Q: The target is the BAH domain of Arabidopsis thaliana ASI1-immunoprecipitated protein 3: NTYDLEVPVLLVPEDKSQKPYVAIIKDITQTKDGSMMILGQWFYRPEEAEKRGGGNWQSSDTRELFYSFHRDEVPAESVMHRCVVYFVPAHKQLPKRKNNPGFIVRKVYDTVEKKLWKLT

The starting design is an antibody Fv: VH: QVQLVQSGAEVKKPGSSVKVSCKASGYDFTRTAMSWVRQAPGQGLEWIGGIKPYNGKTNYNAKFQGRVTITVDKSTTTAYMELSSLRSEDTAVYFCARGIYLFHRYSFDVWGQGTTVTVSS VL: DIQMTQSPSSLSASVGDRVTITCKASQSIDKYLAWYQQKPGKAPKFLIYAASNLYSGVPDRFSGSGSGTDFTLTISSLQPEDFATYFCQQTLDDRYTFGQGTKLEIK

Folding the sequences together gives this model.
Amino acid sequence: NTYDLEVPVLLVPEDKSQKPYVAIIKDITQTKDGSMMILGQWFYRPEEAEKRGGGNWQSSDTRELFYSFHRDEVPAESVMHRCVVYFVPAHKQLPKRKNNPGFIVRKVYDTVEKKLWKLT
Amino acid sequence: QVQLVQSGAEVKKPGSSVKVSCKASGYDFTRTAMSWVRQAPGQGLEWIGGIKPYNGKTNYNAKFQGRVTITVDKSTTTAYMELSSLRSEDTAVYFCARGIYLFHRYSFDVWGQGTTVTVSS
Amino acid sequence: DIQMTQSPSSLSASVGDRVTITCKASQSIDKYLAWYQQKPGKAPKFLIYAASNLYSGVPDRFSGSGSGTDFTLTISSLQPEDFATYFCQQTLDDRYTFGQGTKLEIK
């Protein structure tokens, strides 16, 4: 299957006991031998994001991911399929699960400072 | 079965070069990263550098920048590490290790058996 | 570079003992810490990633904890095959710095 840029996708983890990773495809390149690579920009699950001083952030909604600026290259074969991510600014109501199956993002996680910022 | 098999022991004189091979089997060589780590006698572990086979991009420990070259041959699923201008301090066991992407970072889950490189005059 | 300091450098214990090994980073590494076991003449064996996640096939008597700068590896009931040297490794950045190791010996 083909994938467009700026599309959120699930990525297969090497440890099958882990949940799939979620990333936005930022670039797709092809090597001379025809192998495909993805430059992904990662979303973090709350349990994956460390607080300053230790521990992890909690979320009242199991759909929640944090946006980040962390990018890394992975082989295209890691892509499972598209997923849906709703960006929901802090002042807006969360969409109902029934009508909006997908992840929600309300915050940006700073992977360096270990800080969480609200989308405005 | 995932396996990394390295080339045999080497005895080298100072100033020469060594090239160690690491043959991978039992997995998709292009889906993971490959790193090289060394261990001097009685010492800890030191990361040398790594390569992503799918695009050939390398990253080296600054300590070795300029005298280490890491390459891959996709057709034989083999990684190579060449260290030049050898010194007695380079005497160590050299390991290749597969880097897999876990929890947003690479970890080294499968290691080769090690290649002893001895540098002496 | 991020320095990783392990303690103790060595310890003696008996089969069945509960053993704790510590690892301290010179700066916060979040949860990006791995643990390895190495027996003499052998390659390291991967045990734990992201401070507390047990790699597939590793016995559940091994556990890890910590975040930020202070981390521990615990073996709840020591078995004969657990006598080895244990290394921590930061995986936050691409320098992959290792601790100097902790040798666990049979008493």
């Amino acid at each position: 299957n083909t994938y467009d840029l700026e599309v959120p996708v699930l990525l297969v983890p090497e440890d099958k006991s882990q949940k799939p990773y979620v990333a936005i495809i930022k670039d797709i390149t092809q090597t001379k031998d025809g192998s495909m690579m993805i430059l992904g920009q990662w979303f973090y699950r709350p349990e994956e994001a460390e607080k300053r001083g230790g521990g992890n952030w909690q979320s009242s909604d199991t759909r929640e991911l944090f946006y980040s600026f962390h990018r890394d290259e992975v082989p295209a074969e890691s892509v499972m399929h598209r997923c849906v991510v709703y960006f929901v600014p802090a002042h807006k109501q969360l969409p109902k699960r029934k009508n909006n199956p997908g992840f929600i993002v309300r915050k940006v996680y700073d992977t360096v400072e270990k800080k969480l910022w609200k989308l405005t | 079965q995932v396996q990394l098999v390295q080339s045999g022991a080497e005895v080298k004189k100072p100033g020469s070069s060594v090239k160690v091979s690491c043959k991978a089997s039992g997995y998709d060589f292009t889906r993971t990263a490959m790193s090289w780590v060394r261990q001097a006698p009685g010492q800890g572990l030191e990361w040398i550098g790594g390569i992503k086979p799918y695009n050939g991009k390398t990253n080296y420990n600054a300590k070795f920048q300029g005298r280490v070259t890491i390459t891959v041959d996709k057709s034989t699923t083999t990684a190579y590490m060449e260290l030049s201008s050898l010194r007695s301090e380079d005497t160590a066991v050299y390991f290749c290790a597969r880097g897999i992407y876990l929890f947003h970072r690479y970890s080294f889950d499968v290691w080769g058996q090690g290649t002893t490189v001895t540098v002496s005059s | 570079d991020i320095q990783m300091t392990q303690s103790p450098s060595s310890l003696s214990a008996s089969v069945g003992d509960r053993v704790t090994i510590t690892c301290k980073a010179s700066q916060s590494i979040d949860k990006y810490l791995a643990w390895y076991q190495q027996k003499p003449g052998k390659a390291p064996k991967f045990l734990i990633y992201a401070a507390s996640n047990l790699y597939s096939g590793v016995p559940d008597r091994f556990s890890g904890s910590g975040s930020g700068t202070d981390f521990t590896l615990t073996i709840s009931s020591l078995q004969p095959e657990d006598f080895a040297t244990y290394f921590c490794q930061q995986t936050l950045d691409d320098r992959y710095t290792f601790g100097q190791g902790t040798k666990l010996e049979i008493k």

How does it sit on the target?

A: The predictions give it no reliable placement. Every structure and change in binding described here is computed rather than measured. Numbering runs sequentially along each chain, and antibody residues are marked heavy or light.

Q: What does heavy Y101->M + light N53->K do?

A: The predicted effect is neutral. With methionine in CDR-H3 and lysine in CDR-L2, the antibody still has no settled position, so the start remains the running best.

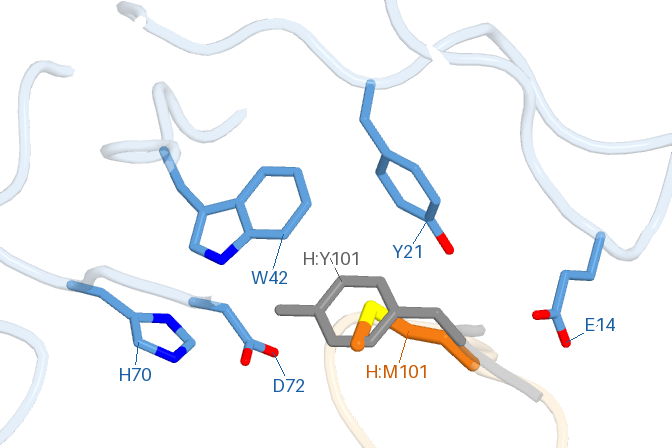
Heavy Y101->M, with the old side chain gray, the new one orange, and target residues including E14, W42 and D72 blue. Dashes in these pictures mark polar contacts in a single prediction; the text follows the consensus of the predictions, so the two can differ.

Q: And heavy N55->F + light K31->H?

A: The modelled interaction stays just as poor. These rings in CDR-H2 and CDR-L1 yield no dependable interface to interpret, and neither is kept.

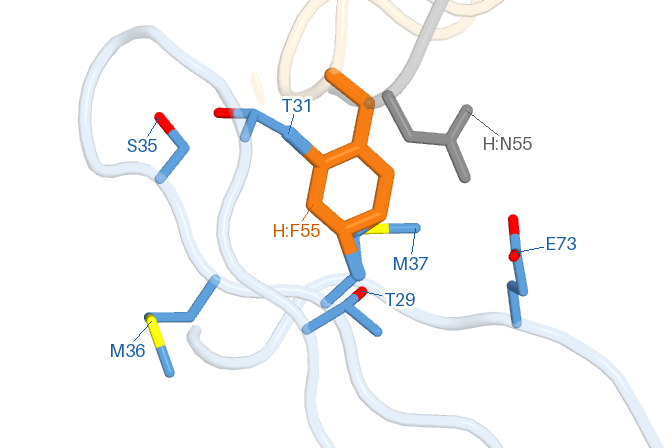
Heavy N55->F beside target T31, S35, M37 and E73.

Q: What about heavy M34->I + heavy Y54->F?

A: This is computed to make no difference. The mutations, in CDR-H1 and CDR-H2, are conservative, and the placement remains uncertain. The start stands.

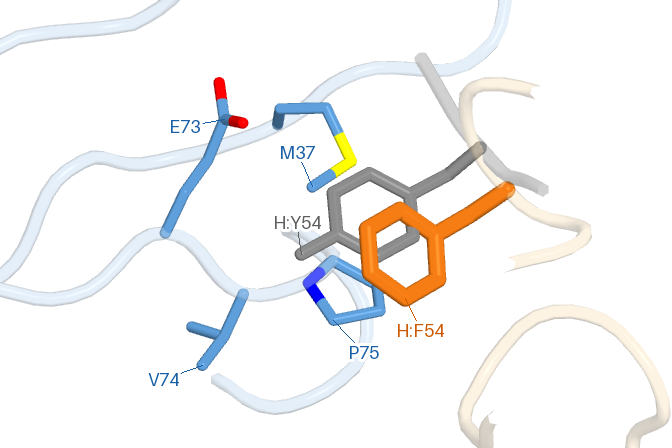
Heavy Y54->F with target M37, E73, V74 and P75.

Q: How does heavy D28->T + heavy Y101->R fare?

A: The modelled interaction gets far stronger, and this variant becomes the running best. The antibody now has a defined position. In CDR-H3, heavy R101 forms salt bridges with target E14 and D72, lies against Y21 and W42, and hydrogen-bonds through its backbone to E14 and Y21. Arginine plausibly suits this site because its flat, positive tip complements both acids and aromatic rings.

Heavy T28, in CDR-H1, only grazes target E77, though removing an aspartate there may ease repulsion. The contacts point toward the arginine, but this variant cannot separate the two mutations.

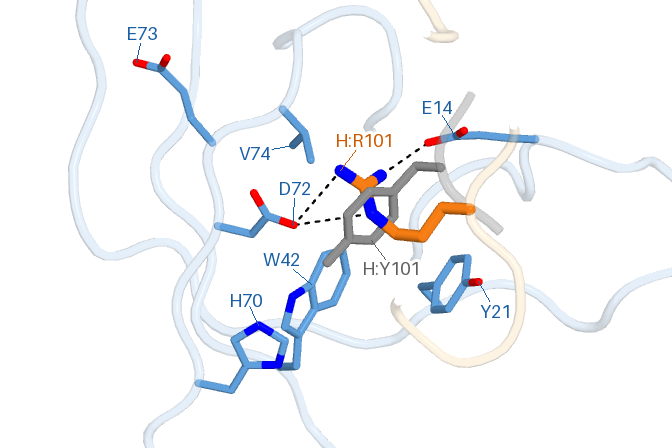
Heavy Y101->R among target E14, Y21, W42 and D72.

Q: What happens with heavy R101->M + light L92->Y?

A: The predicted effect is strongly negative, and both are dropped. The defined placement disappears. Methionine cannot form the salt bridges to target E14 and D72, a likely cost. Light L92, in CDR-L3, has no consistent target contact, but a bulkier tyrosine there could also contribute.

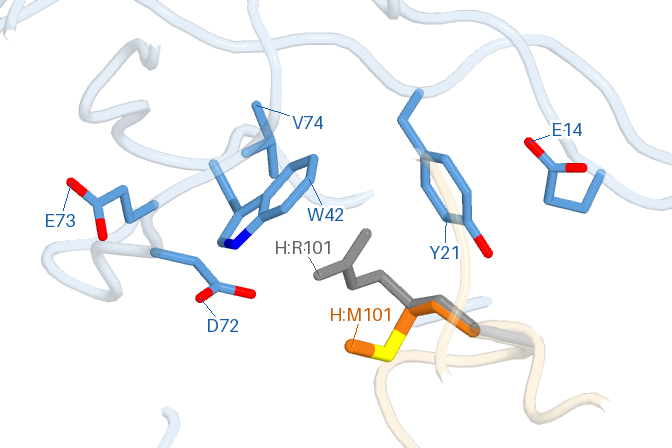
Heavy R101->M with target E14, Y21, W42 and D72.

Q: And heavy R101->M + heavy H104->Y?

A: Predicted binding is about level, so the running best stays. Heavy M101 loses the salt bridges and simply rests against target D72. Further along CDR-H3, heavy Y104 keeps the histidine's contacts with target Y21, W42, Y44 and E48, adding a hydrogen bond to the F43 backbone. The antibody shifts, and heavy R31 picks up a salt bridge with target E14. That rearrangement may compensate for the missing arginine.

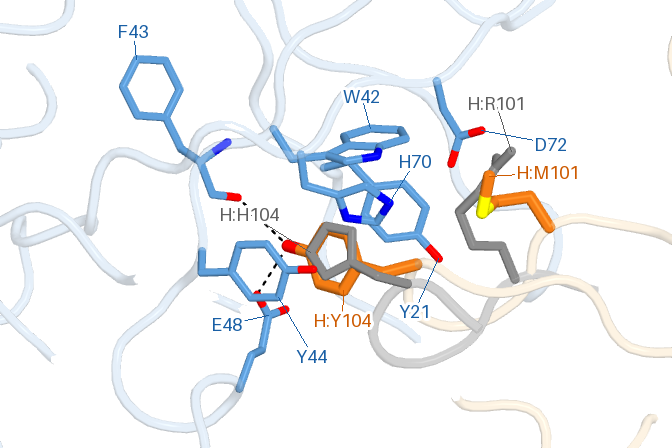
Heavy R101->M + heavy H104->Y near target W42, F43, E48 and D72.

Q: What comes of heavy T32->S + heavy Y54->F?

A: It is computed to be slightly favorable, and both mutations carry forward. Heavy S32, in CDR-H1, touches target E14 more lightly than threonine does. Heavy F54 gives up the tyrosine's hydrogen bond to the target E73 backbone but lies against M37, E73, V74 and P75. This largely nonpolar patch seems not to need the hydroxyl, although the contacts do not clearly explain the small gain.

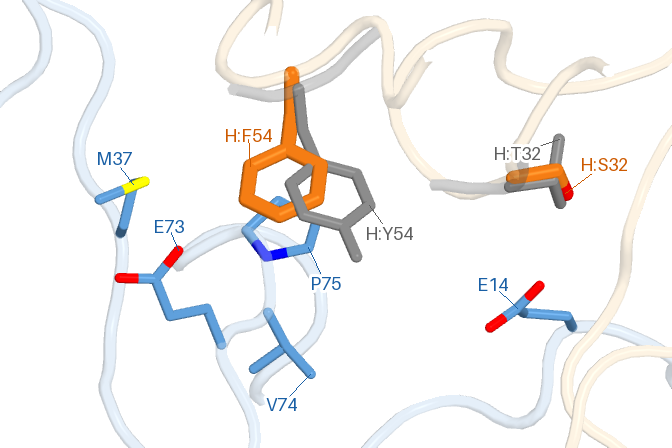
Heavy T32->S + heavy Y54->F with target E14, M37, V74 and P75.

Q: How about heavy F54->V + heavy N55->M?

A: The modelled interaction gets weaker, so neither is retained. Heavy V54 still reaches target M37 and P75, but not E73 or V74. Heavy M55 trades the asparagine's contact with target M37 and hydrogen bond to E73 for contact with T31. The salt bridge from heavy K57 to target E73 also goes, suggesting that CDR-H2 loosens around that acid.

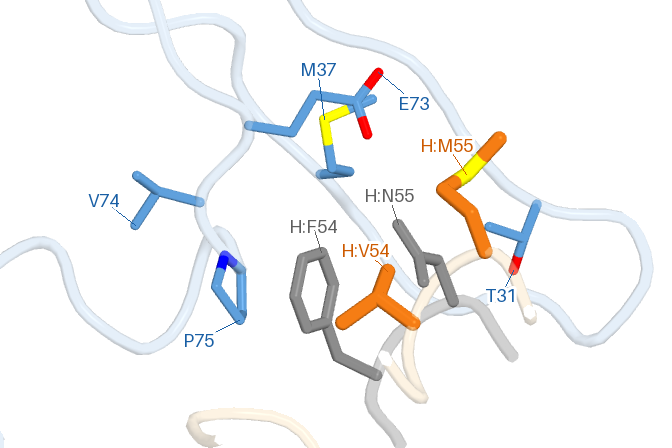
Heavy F54->V + heavy N55->M beside target T31, M37, E73 and P75.

Q: What does heavy H104->Y + light K31->I give?

A: A negative predicted effect, leaving the running best unchanged. Heavy Y104 adds hydrogen bonds to the backbone of target F43 and R45. Light I31 still touches target E50 but lacks the lysine's hydrogen bonds to E47, A49 and E50. Light S67 also loses its bond to target E50, and heavy K57 its salt bridge. These losses may outweigh the new bonds.

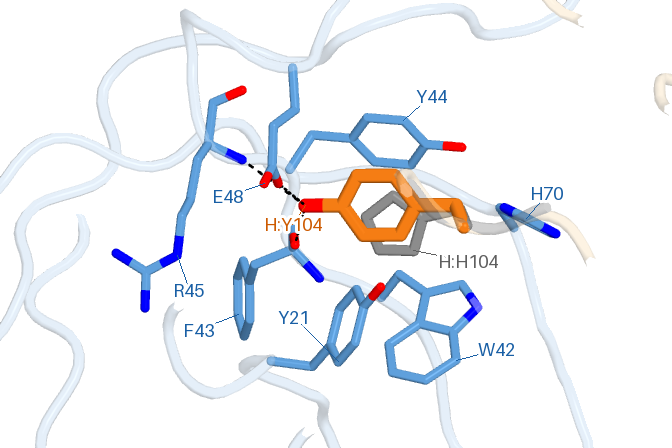
Heavy H104->Y among target W42, F43, Y44, R45 and E48.

Q: And heavy R101->Y + heavy H104->K?

A: This is computed to be highly unfavorable and is set aside. No reliable placement survives. Both original residues lie against target Y21 and W42, and a lysine three positions along apparently cannot replace the arginine's salt bridges and the histidine's ring.

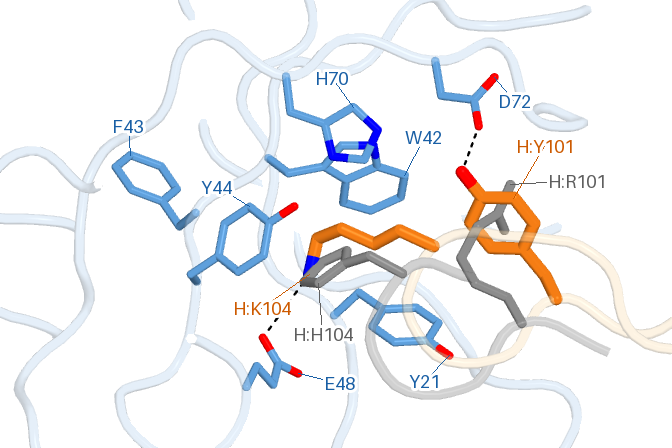
Heavy R101->Y + heavy H104->K with target Y21, W42, E48 and D72.

Q: What about heavy F103->N + light Y32->H?

A: The modelled interaction weakens, and the running best holds. In CDR-H3, heavy N103 keeps the backbone hydrogen bond to target Y21 but loses the phenylalanine's packing against E47 and E48, whose carbon stems probably offer a ring useful surface. Light position 32, in CDR-L1, only brushes the target either way. Heavy R101 also loses its salt bridge to target E14, and heavy R105 comes near the similarly charged target K114.

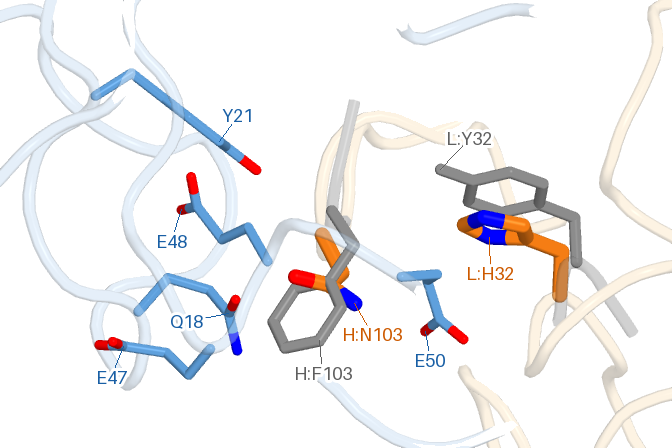
Heavy F103->N + light Y32->H near target Y21, E47, E48 and E50.

Q: How does heavy G99->A + heavy R101->Y turn out?

A: The predicted effect is large and negative, so neither stays. The antibody again has no settled position. Tyrosine cannot pair charges with target E14 and D72, which is a likely reason. Heavy G99 hardly meets the target, but alanine could also restrict the shape of CDR-H3.

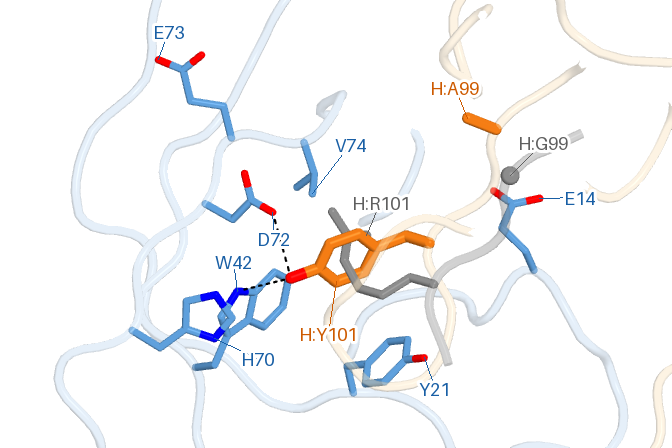
Heavy G99->A + heavy R101->Y beside target E14, Y21, W42 and D72.

Q: What does heavy R101->M + heavy H104->Y do on the present running best?

A: Here it is computed to be unfavorable and is not kept. As before, heavy M101 lacks the salt bridges, heavy Y104 bonds to the target F43 backbone, and the antibody shifts. This time heavy R31 pairs with target E77 rather than E14, and heavy F54 loses contact with target E73 and V74. Compensation for the arginine thus seems to depend on the neighboring loops.

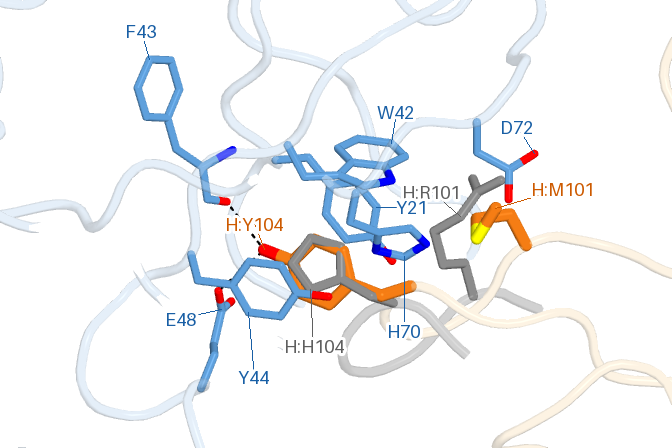
Heavy R101->M + heavy H104->Y with target Y21, F43, Y44 and D72.

Q: And heavy R31->L + light K31->M?

A: The modelled interaction gets stronger, making this the running best. In CDR-H1, heavy L31 exchanges the arginine's hydrogen bond to the target E77 backbone for packing against V12, E77 and S78. Light M31 loses the bonds to the target E47 and A49 backbones but, unlike the earlier isoleucine, keeps its own backbone bond to E50 along with the packing. Added nonpolar contact may explain the gain, though neither mutation appears alone.

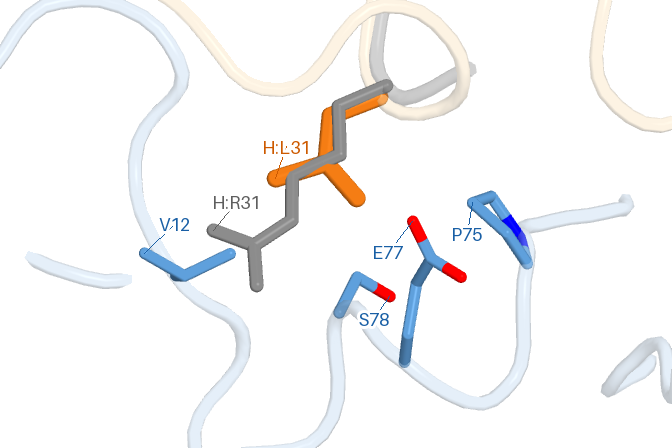
Heavy R31->L beside target V12, P75, E77 and S78.

Q: Which design comes out best overall?

A: That last variant, whose predicted binding is far better than the start's. It carries heavy D28->T + heavy R31->L + heavy T32->S + heavy Y54->F + heavy Y101->R + light K31->M.

Its sequence is: VH: QVQLVQSGAEVKKPGSSVKVSCKASGYTFTLSAMSWVRQAPGQGLEWIGGIKPFNGKTNYNAKFQGRVTITVDKSTTTAYMELSSLRSEDTAVYFCARGIRLFHRYSFDVWGQGTTVTVSS VL: DIQMTQSPSSLSASVGDRVTITCKASQSIDMYLAWYQQKPGKAPKFLIYAASNLYSGVPDRFSGSGSGTDFTLTISSLQPEDFATYFCQQTLDDRYTFGQGTKLEIK

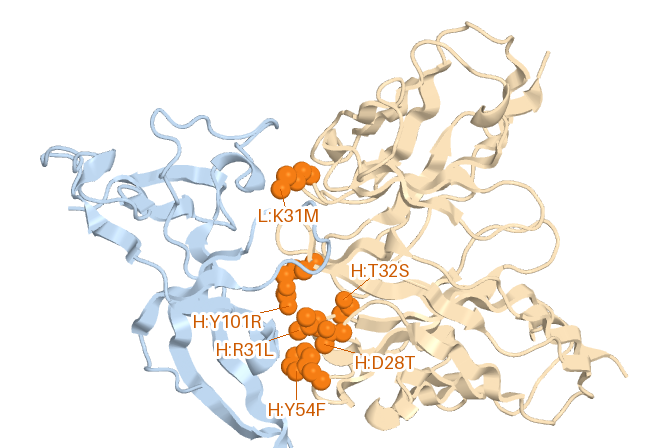
The whole final complex, with the target pale blue, the antibody pale orange, and side chains that differ from the start as orange spheres.

Q: So what does this target want from a binder?

A: The predictions favor a CDR-H3 that matches its mixed acidic and aromatic surface. That means arginine at heavy 101 between target E14 and D72, phenylalanine at heavy 103 against target E47 and E48, and histidine at heavy 104 beside target Y21, W42 and Y44.

Around that core, they favor an aromatic ring at heavy 54 on the target M37 and P75 patch, with heavy N55 and K57 as polar partners for target E73. Leucine at heavy 31 near target V12 and methionine at light 31 against target E50 are favored together, so even this acidic site does not call for positive charge everywhere.

Because the mutations come in pairs, these individual preferences are inferences. The predictions weigh against removing the charge at heavy 101, shrinking the rings at heavy 54 and 103, and giving up the hydrogen bonds to target E50 and E73.